# Interface changes in a nanobody designed against RecX

The starting design is a 118-residue nanobody modelled against the regulatory protein RecX from Thermoprotei, where it sits across the end of a helix and the neighbouring loops. All structures and effects described here are computational predictions, judged at the binding interface, and none is a measurement.

Target sequence: MVRQVGRRRKKPYPHDSDIAEALLRVLVEKPLLHPQDLVDEVRRELEEQGFYAGLVNARRVWRIYRRLVERGRMPDVLMVMSDRDYGSEYC

Starting nanobody: EVQLVESGGGLVQPGRSLTLSCAASGFASRDNSMGWYRQAPGKQRELVAAIRGERLKYADSVKGRFTISRDNAKNSIYLQMNSLRPEDTALYYCAALILRGGILTQYWGQGTQVTVSS

Predicted structure:
């Protein structure tokens, strides 16, 4: 039988809190990361932590990014939330 | 307590060099991202250079002229600024990003002024 057994059951889907932790780790390691690369870097970090990241999309990552900044859990490291204009494209 | 103390700023002529220093305390510089930012009058603060472990990053406007480095024994980072131009005039800040207890905090020094003018 063909190899699909266990693949799905062995990788949990990340909750928003897991994505938030991945965001914090990515940004402390790569503060000069270009905003265009954030989603891919977060997915890679989640995979390294053992999550299935295939359904983690850009809208969800950027929503959590904005929430972390708004709640004082991190500064706007990528400078995408200043004065409204750039933040709306990414968030 | 986290502290960052910059030094090395001054008034210099175009084409000359300066080295900025930032002494860190309250955390290990080798384990955290640190960098230099600058803010010119009327402009937003911008990242100039950053260091994390062995990775170095530079703003395009300073590549080839500025070099960031770290001395782990002195818990310090440096910015070597060569071929200085009047547009490099700014208040330069040392900064650190520290993740503790699920909170990422950016700490700042007081800044050191660099003025490039004839």
């Amino acid at each position: 039988m063909v190899r699909q057994v266990g693949r799905r059951r062995k990788k949990p889907y990340p909750h928003d809190s897991d994505i938030a932790e991945a965001l914090l780790r990515v940004l402390v390691e790569k503060p000069l990361l270009h905003p265009q690369d954030l989603v891919d870097e977060v997915r890679r970090e989640l995979e390294e932590q053992g999550f299935y990241a295939g359904l983690v999309n850009a809208r969800r990552v950027w929503r959590i990014y904005r929430r972390l900044v708004e709640r004082g859990r991190m500064p706007d490291v990528l400078m995408v939330m200043s004065d409204r204009d750039y933040g709306s494209e990414y968030c | 307590e986290v502290q960052l103390v910059e030094s090395g700023g001054g008034l210099v002529q175009p084409g000359r060099s300066l080295t900025l220093s930032c002494a860190a305390s309250g955390f290990a510089s080798r384990d955290n991202s640190m960098g230099w930012y600058r803010q010119a009058p009327g402009k937003q603060r911008e990242l100039v250079a950053a260091i994390r472990g062995e990775r170095l990053k530079y703003a395009d406007s300073v590549k080839g002229r500025f070099t960031i480095s770290r001395d782990n024994a002195k818990n310090s980072i440096y910015l070597q600024m060569n071929s200085l131009r009047p547009e490099d005039t700014a208040l330069y800040y040392c900064a650190a990003l520290i993740l503790r207890g699920g909170i990422l905090t950016q700490y700042w020094g007081q800044g050191t002024q660099v003025t490039v003018s004839s």

Numbering is sequential along each chain and follows no antibody scheme. In the binder's CDR3, L99 and L104 cover target helix residues L24 and V28, with L104 also reaching target M74 and P75. The backbones of binder G102 and L104 hydrogen-bond to target R73, against which binder I103 rests. In CDR1, S33 hydrogen-bonds to the backbone of target V28. In CDR2, R52 lies on target E29, R55 sits near the like charge of target K30, and K57 joins framework L47 against target L32.

## S33->I/R52->T

In predicted binding, the S33->I/R52->T mutant is impaired relative to the starting design, which remains the running best. The mutant cannot be placed reliably, so its contacts are unknown. Isoleucine removes a hydroxyl beside the backbone of target V28, and threonine shortens the side chain lying on target E29. Either could contribute.

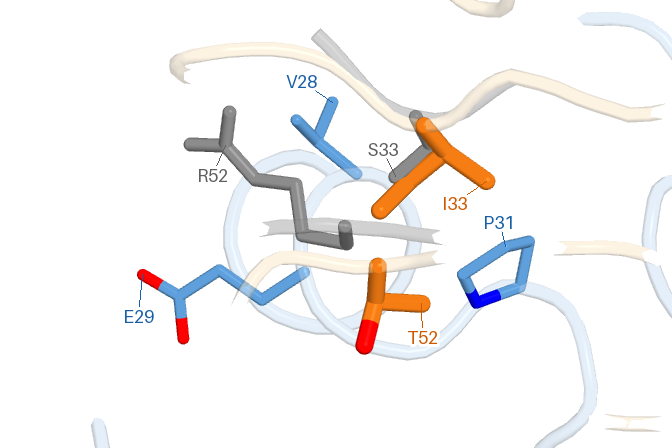
S33->I/R52->T beside target V28, E29 and P31, with old side chains in gray, new ones in orange and target residues in blue. The close-ups each come from a single predicted structure, whose polar contacts are dashed; only those that persist from model to model count as bonds in the text.

## R52->Y/G53->R

Binding is modelled for R52->Y/G53->R, which helps greatly, and this mutant becomes the running best. Binder Y52 lies on target E29 as arginine did, while position 53 has no steady contact before or after. Binder A50 now meets target P31 and binder R55 hydrogen-bonds to the backbone of target E29, although binder L104 loses target P75. The flat, rigid ring may seat CDR2 better on the helix end, but an indirect effect of R53 cannot be excluded.

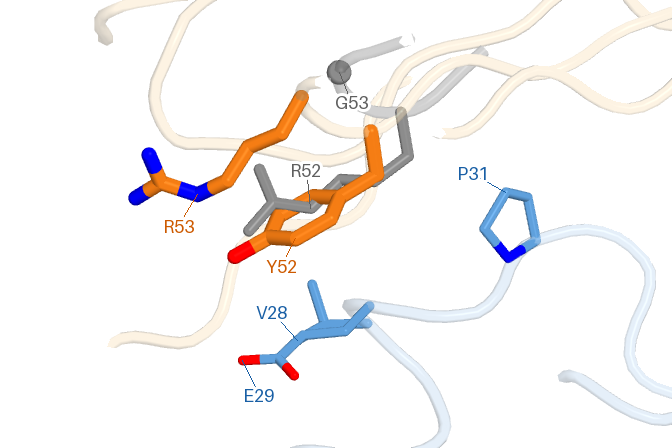
R52->Y/G53->R with target V28, E29 and P31.

## G102->Q/L104->F

For computed binding to the target, G102->Q/L104->F is very harmful. No dependable arrangement of the complex emerges. Both original residues bond to target R73 through their backbones, and the leucine fits against target L24, V28 and M74. Phenylalanine may be too bulky for that patch, or glutamine may restrict a loop shape that glycine allows.

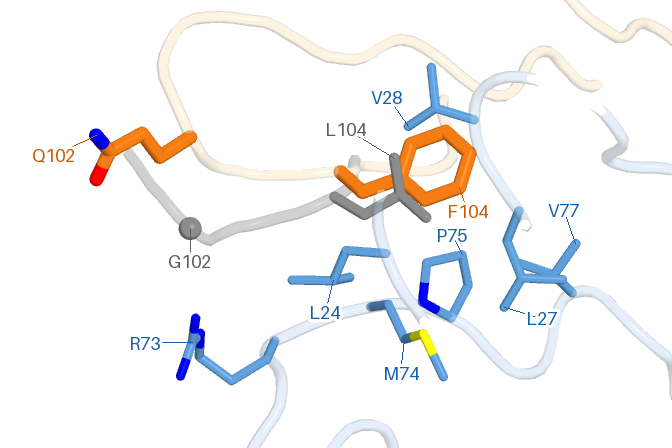
G102->Q/L104->F among target L24, V28, R73 and M74.

## S33->G/L104->I

Overall, S33->G/L104->I pushes predicted binding downward. Binder I104 keeps the leucine's contacts and adds target P75, while binder L97 and L99 gain target P31 and V28, respectively. However, G33 only grazes target V28, where serine sat snugly, and binder R55 loses its hydrogen bond to target E29. The contacts point to the missing serine side chain as the likelier cost, without isolating it.

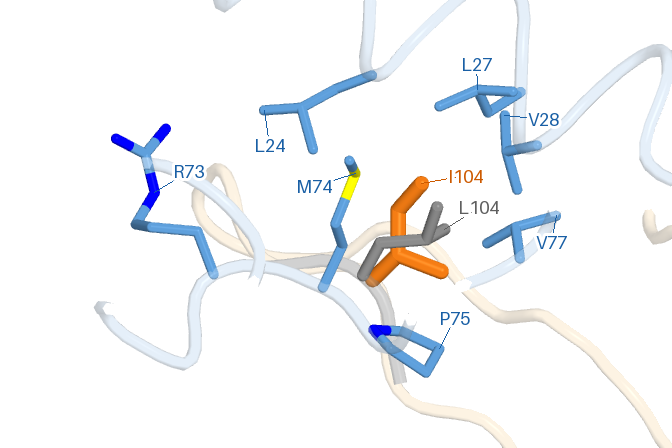
L104->I with target L24, V28, M74 and P75.

## R55->I/L104->F

In modelled binding, the R55->I/L104->F mutant is severely impaired. Its position on the target is unresolved. An isoleucine side chain cannot reproduce arginine's hydrogen bond to the backbone of target E29, and phenylalanine again brings a ring to the site between target L24, V28 and M74. Its recurrence in a poor mutant casts suspicion on that ring.

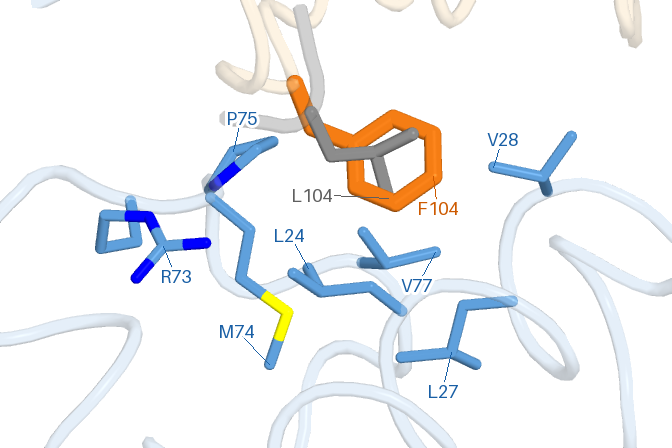
L104->F beside target L24, V28 and M74.

## A50->I/A59->W

Binding is computed for A50->I/A59->W, which hurts it. Binder position 50 shifts from target P31 to L32, and W59 finds no steady partner where alanine brushed target L32. Binder S33 moves from target V28 to P31, binder L99 replaces L97 on target V28, and binder R55 loses its hydrogen bond to target E29. This reshuffling suggests that added bulk nudges the nanobody out of its better fit.

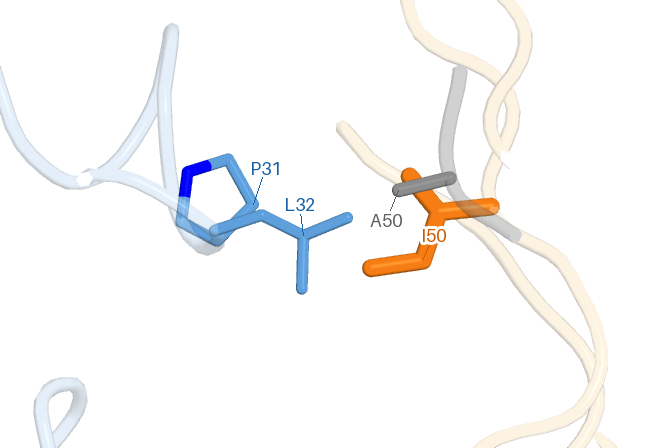
A50->I next to target P31 and L32.

## S33->I/G102->D

For predicted binding, S33->I/G102->D is strongly detrimental. The model offers no trustworthy placement from which to read new contacts. A branched side chain may crowd target V28 where serine fits, while aspartate may distort the backbone that bonds to target R73, even though its charge complements that arginine.

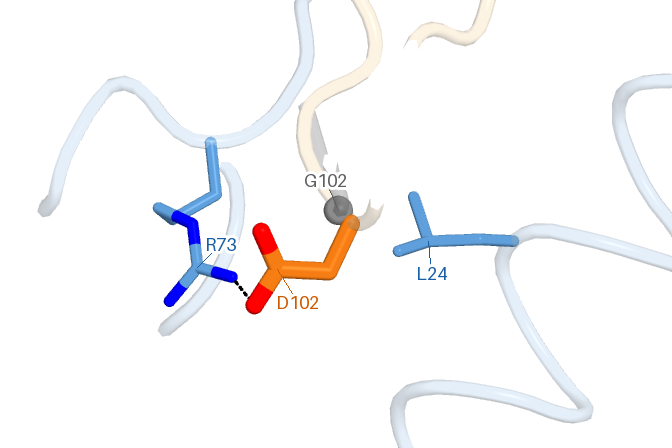
G102->D with target L24 and R73.

## I103->H/L104->E

The I103->H/L104->E pair drives expected binding sharply downward. The binding geometry is left uncertain. Histidine replaces the aliphatic side chain resting on target R73, and glutamate puts a charge where leucine covered target L24, V28 and M74. Stripping water from a carboxylate against such a nonpolar surface is costly, which plausibly contributes.

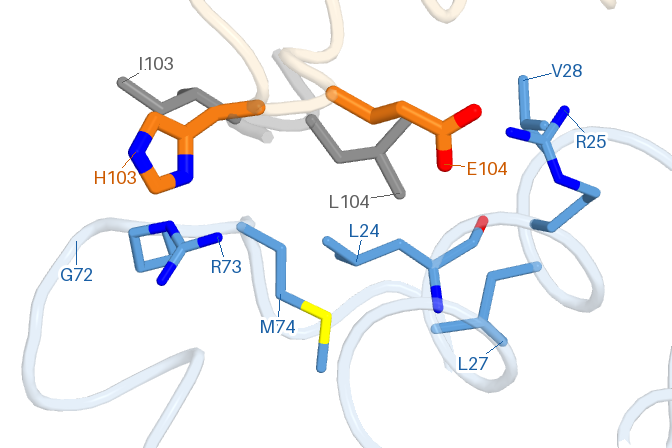
I103->H/L104->E laid onto the earlier design's pose, with target L24, V28, R73 and M74.

## S29->V/L104->I

In computed binding, the S29->V/L104->I mutant is improved, and both changes join the running best. Binder position 29 has no steady target contact as either residue. I104 retains target L24, V28 and M74 and the backbone bond to target R73, and again adds target P75, while binder L97 loosens from target V28. Isoleucine's branching may suit this patch, although binder V29 could act indirectly. The result also supports the inference that G33 was the liability in S33->G/L104->I.

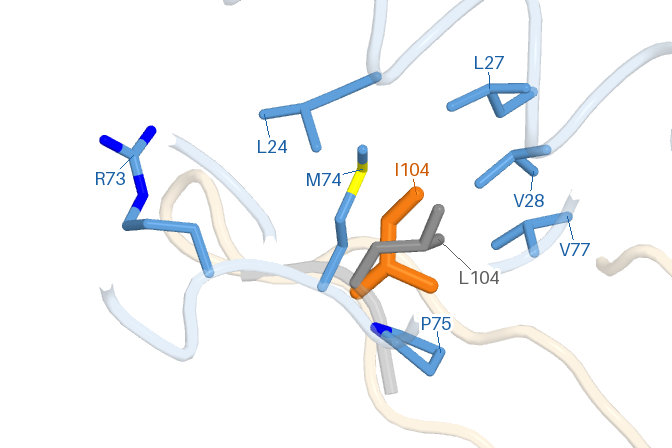
L104->I among target L24, V28, R73, M74 and P75.

## S33->W/I104->E

Binding is predicted for S33->W/I104->E, which damages it badly. No credible docking results. Tryptophan is probably too large for the place where serine touches and hydrogen-bonds to target V28, and glutamate is a poor chemical match for the nonpolar patch that isoleucine covers.

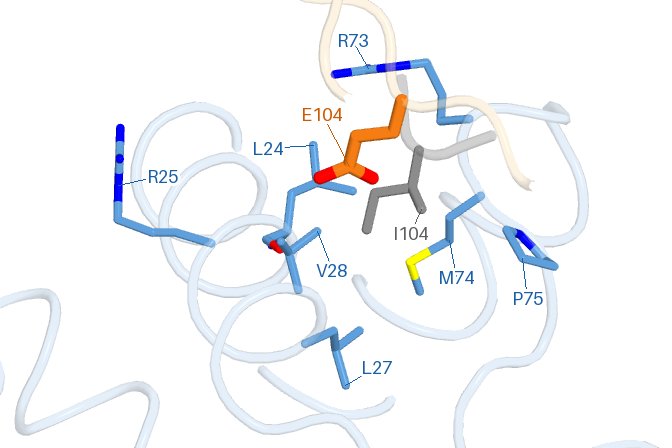
I104->E superimposed on the earlier design's pose, near target L24, V28, M74 and P75.

## Y52->A/L99->S

For modelled binding to RecX, Y52->A/L99->S is harmful. The nanobody adopts a different pose, in which A52 has left target E29 and only skims target L32 and M79. Binder S99 hydrogen-bonds to the backbone of target V28 and touches target P31, replacing leucine's coverage of target L24, R25 and V28. The new polar contact apparently does not repay the loss of the larger side chains from the helix.

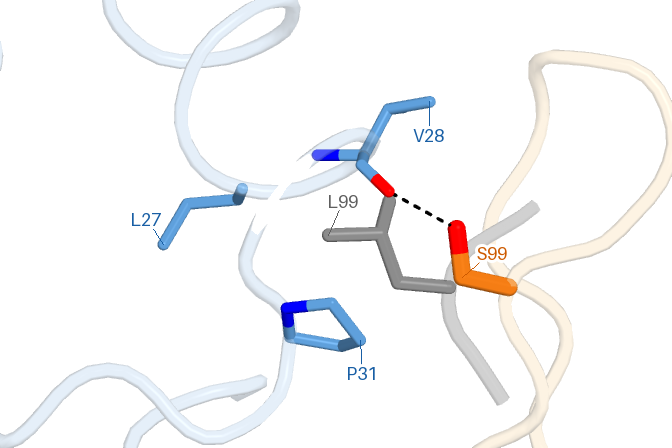
L99->S with target L27, V28 and P31, the old binder laid onto the new pose.

## L97->Y/I104->E

Taken together, L97->Y/I104->E pushes predicted binding far down. The complex cannot be modelled with confidence. Binder L97 only lightly touches target L27, V28, P31 and V77, but that need not mean there is room for tyrosine. Since glutamate at 104 accompanies a large decline with every partner tried, the tyrosine's own effect remains unclear.

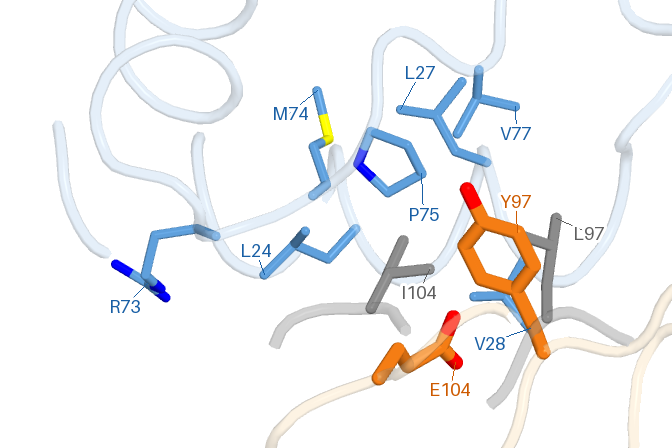
L97->Y/I104->E laid onto the earlier design's pose, with target L24, L27, V28, M74 and V77.

## L99->M/G102->Y

In expected binding, the L99->M/G102->Y mutant is greatly impaired. Binder M99 keeps target L24 and V28 but loses R25, while binder Y102 preserves the backbone bond to target R73 and adds target E21. Elsewhere, binder Q106 gains target P75 and binder A50 loses target P31. These modest exchanges do not explain so large a decline.

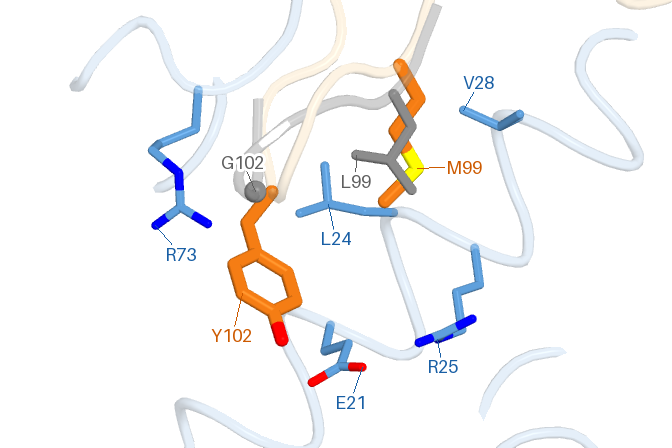
L99->M/G102->Y beside target E21, L24, R25, V28 and R73.

## Y52->N/I104->Y

Binding is modelled for Y52->N/I104->Y, which hurts it severely. The nanobody relocates: N52 touches target M79 and hydrogen-bonds to the backbone of target M81, while Y104 lies against target W62, R66, V80 and D85, hydrogen-bonding to the last. Both positions abandon their former partners on the helix, which suggests that the original site accommodates this pair poorly.

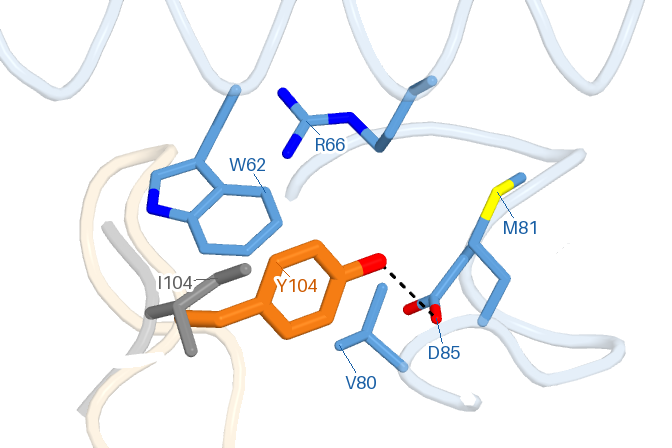
I104->Y with target W62, R66, V80 and D85, the old binder laid onto the new pose.

## R55->K/K57->S

For predicted binding to the target, R55->K/K57->S is beneficial, and the mutant becomes the running best. Binder K55 gives up arginine's hydrogen bond to target E29 and its close fit against target K30, yet remains near that like charge. Binder S57 still touches target L32, and binder Q106 gains target P75. The contacts do not clearly explain the gain, though removing a positive charge at 57 may ease repulsion from this basic target.

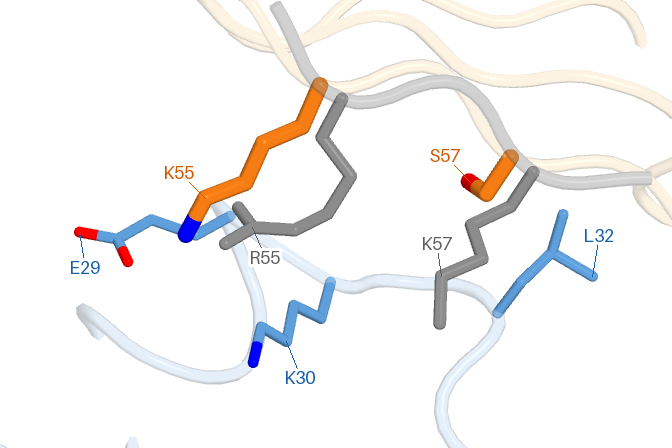
R55->K/K57->S with target E29, K30 and L32.

## S33->F/Y52->R

Overall, S33->F/Y52->R sends computed binding steeply downward. Binder F33 trades serine's hold on target V28 for target P31 and L32, while binder L47 and A50 lose target P31. Where tyrosine lay on target V28 and E29, R52 hydrogen-bonds to the backbone of the former and forms a salt bridge with the latter. Binder R53 also pairs with target E29, and binder K55 is no longer near target K30. Better charge pairing thus appears unable to offset the disturbed packing.

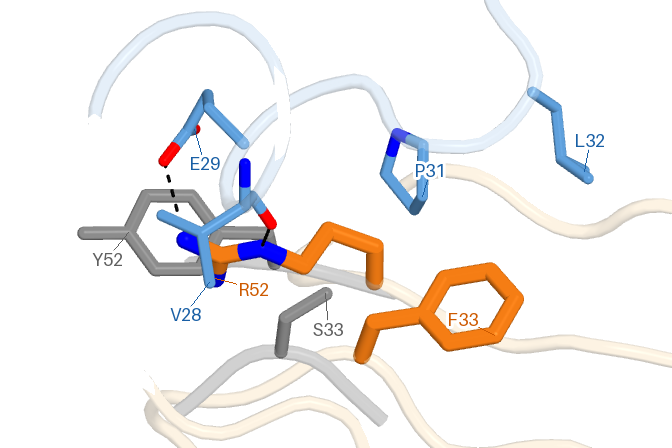
S33->F/Y52->R beside target V28, E29, P31 and L32.

## A50->I/I104->Y

In predicted binding, the A50->I/I104->Y mutant is heavily impaired. It has no reliable placement. Isoleucine may crowd target P31 where alanine fits, and tyrosine may overfill the patch around target L24, V28 and M74. Each change also appears in an earlier unfavorable mutant, so neither can be blamed alone.

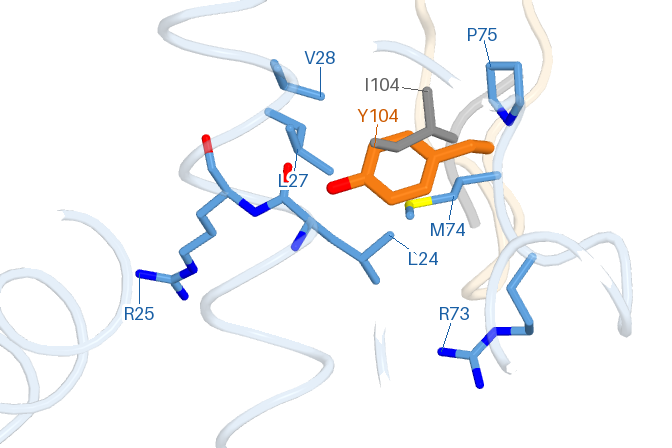
I104->Y laid onto the earlier design's pose, with target L24, V28, M74 and P75.

## The final design

The best design overall carries R52->Y/G53->R, S29->V/L104->I and R55->K/K57->S. Its predicted binding is far better than that of the starting design, and its interface is modelled with confidence.

Final nanobody: EVQLVESGGGLVQPGRSLTLSCAASGFAVRDNSMGWYRQAPGKQRELVAAIYREKLSYADSVKGRFTISRDNAKNSIYLQMNSLRPEDTALYYCAALILRGGIITQYWGQGTQVTVSS

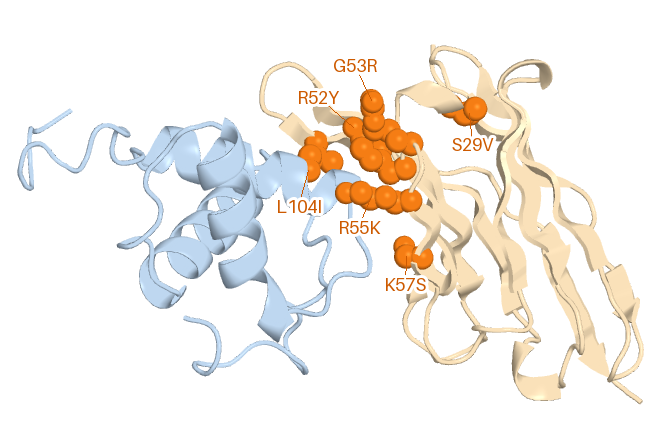
The whole final complex, with the target in pale blue, the binder in pale orange and side chains that differ from the start as orange spheres.

## What RecX asks of a binder

The predictions favor aliphatic CDR3 side chains over the target's nonpolar patch. Binder L99 covers target L24, R25 and V28, and binder I104 spans target L24, V28, M74 and P75, with leucine a workable alternative. Alongside, the backbones of binder G102 and I104 bond to target R73, which also supports binder I103.

At the helix end, the preferred residues are a small hydrogen-bonding serine at binder position 33 and a tyrosine at 52, lying across target V28 and E29. Alanine at 50 shares target P31 with binder L47 and L97, and lysine at 55 is favored in combination with a small, neutral serine at 57. Binder Q44 and Q106 extend the interface to target M79 and P75, respectively.

The predictions disfavor aromatic or acidic residues at binder position 104, replacement of G102 or L99, either bulk or glycine at 33, a larger side chain at 50, and loss of the ring at 52. Because every mutant carries paired changes, these preferences are inferences. Together they favor preserving the close fit around target V28, P31 and R73 over adding hydrogen bonds or salt bridges at its expense.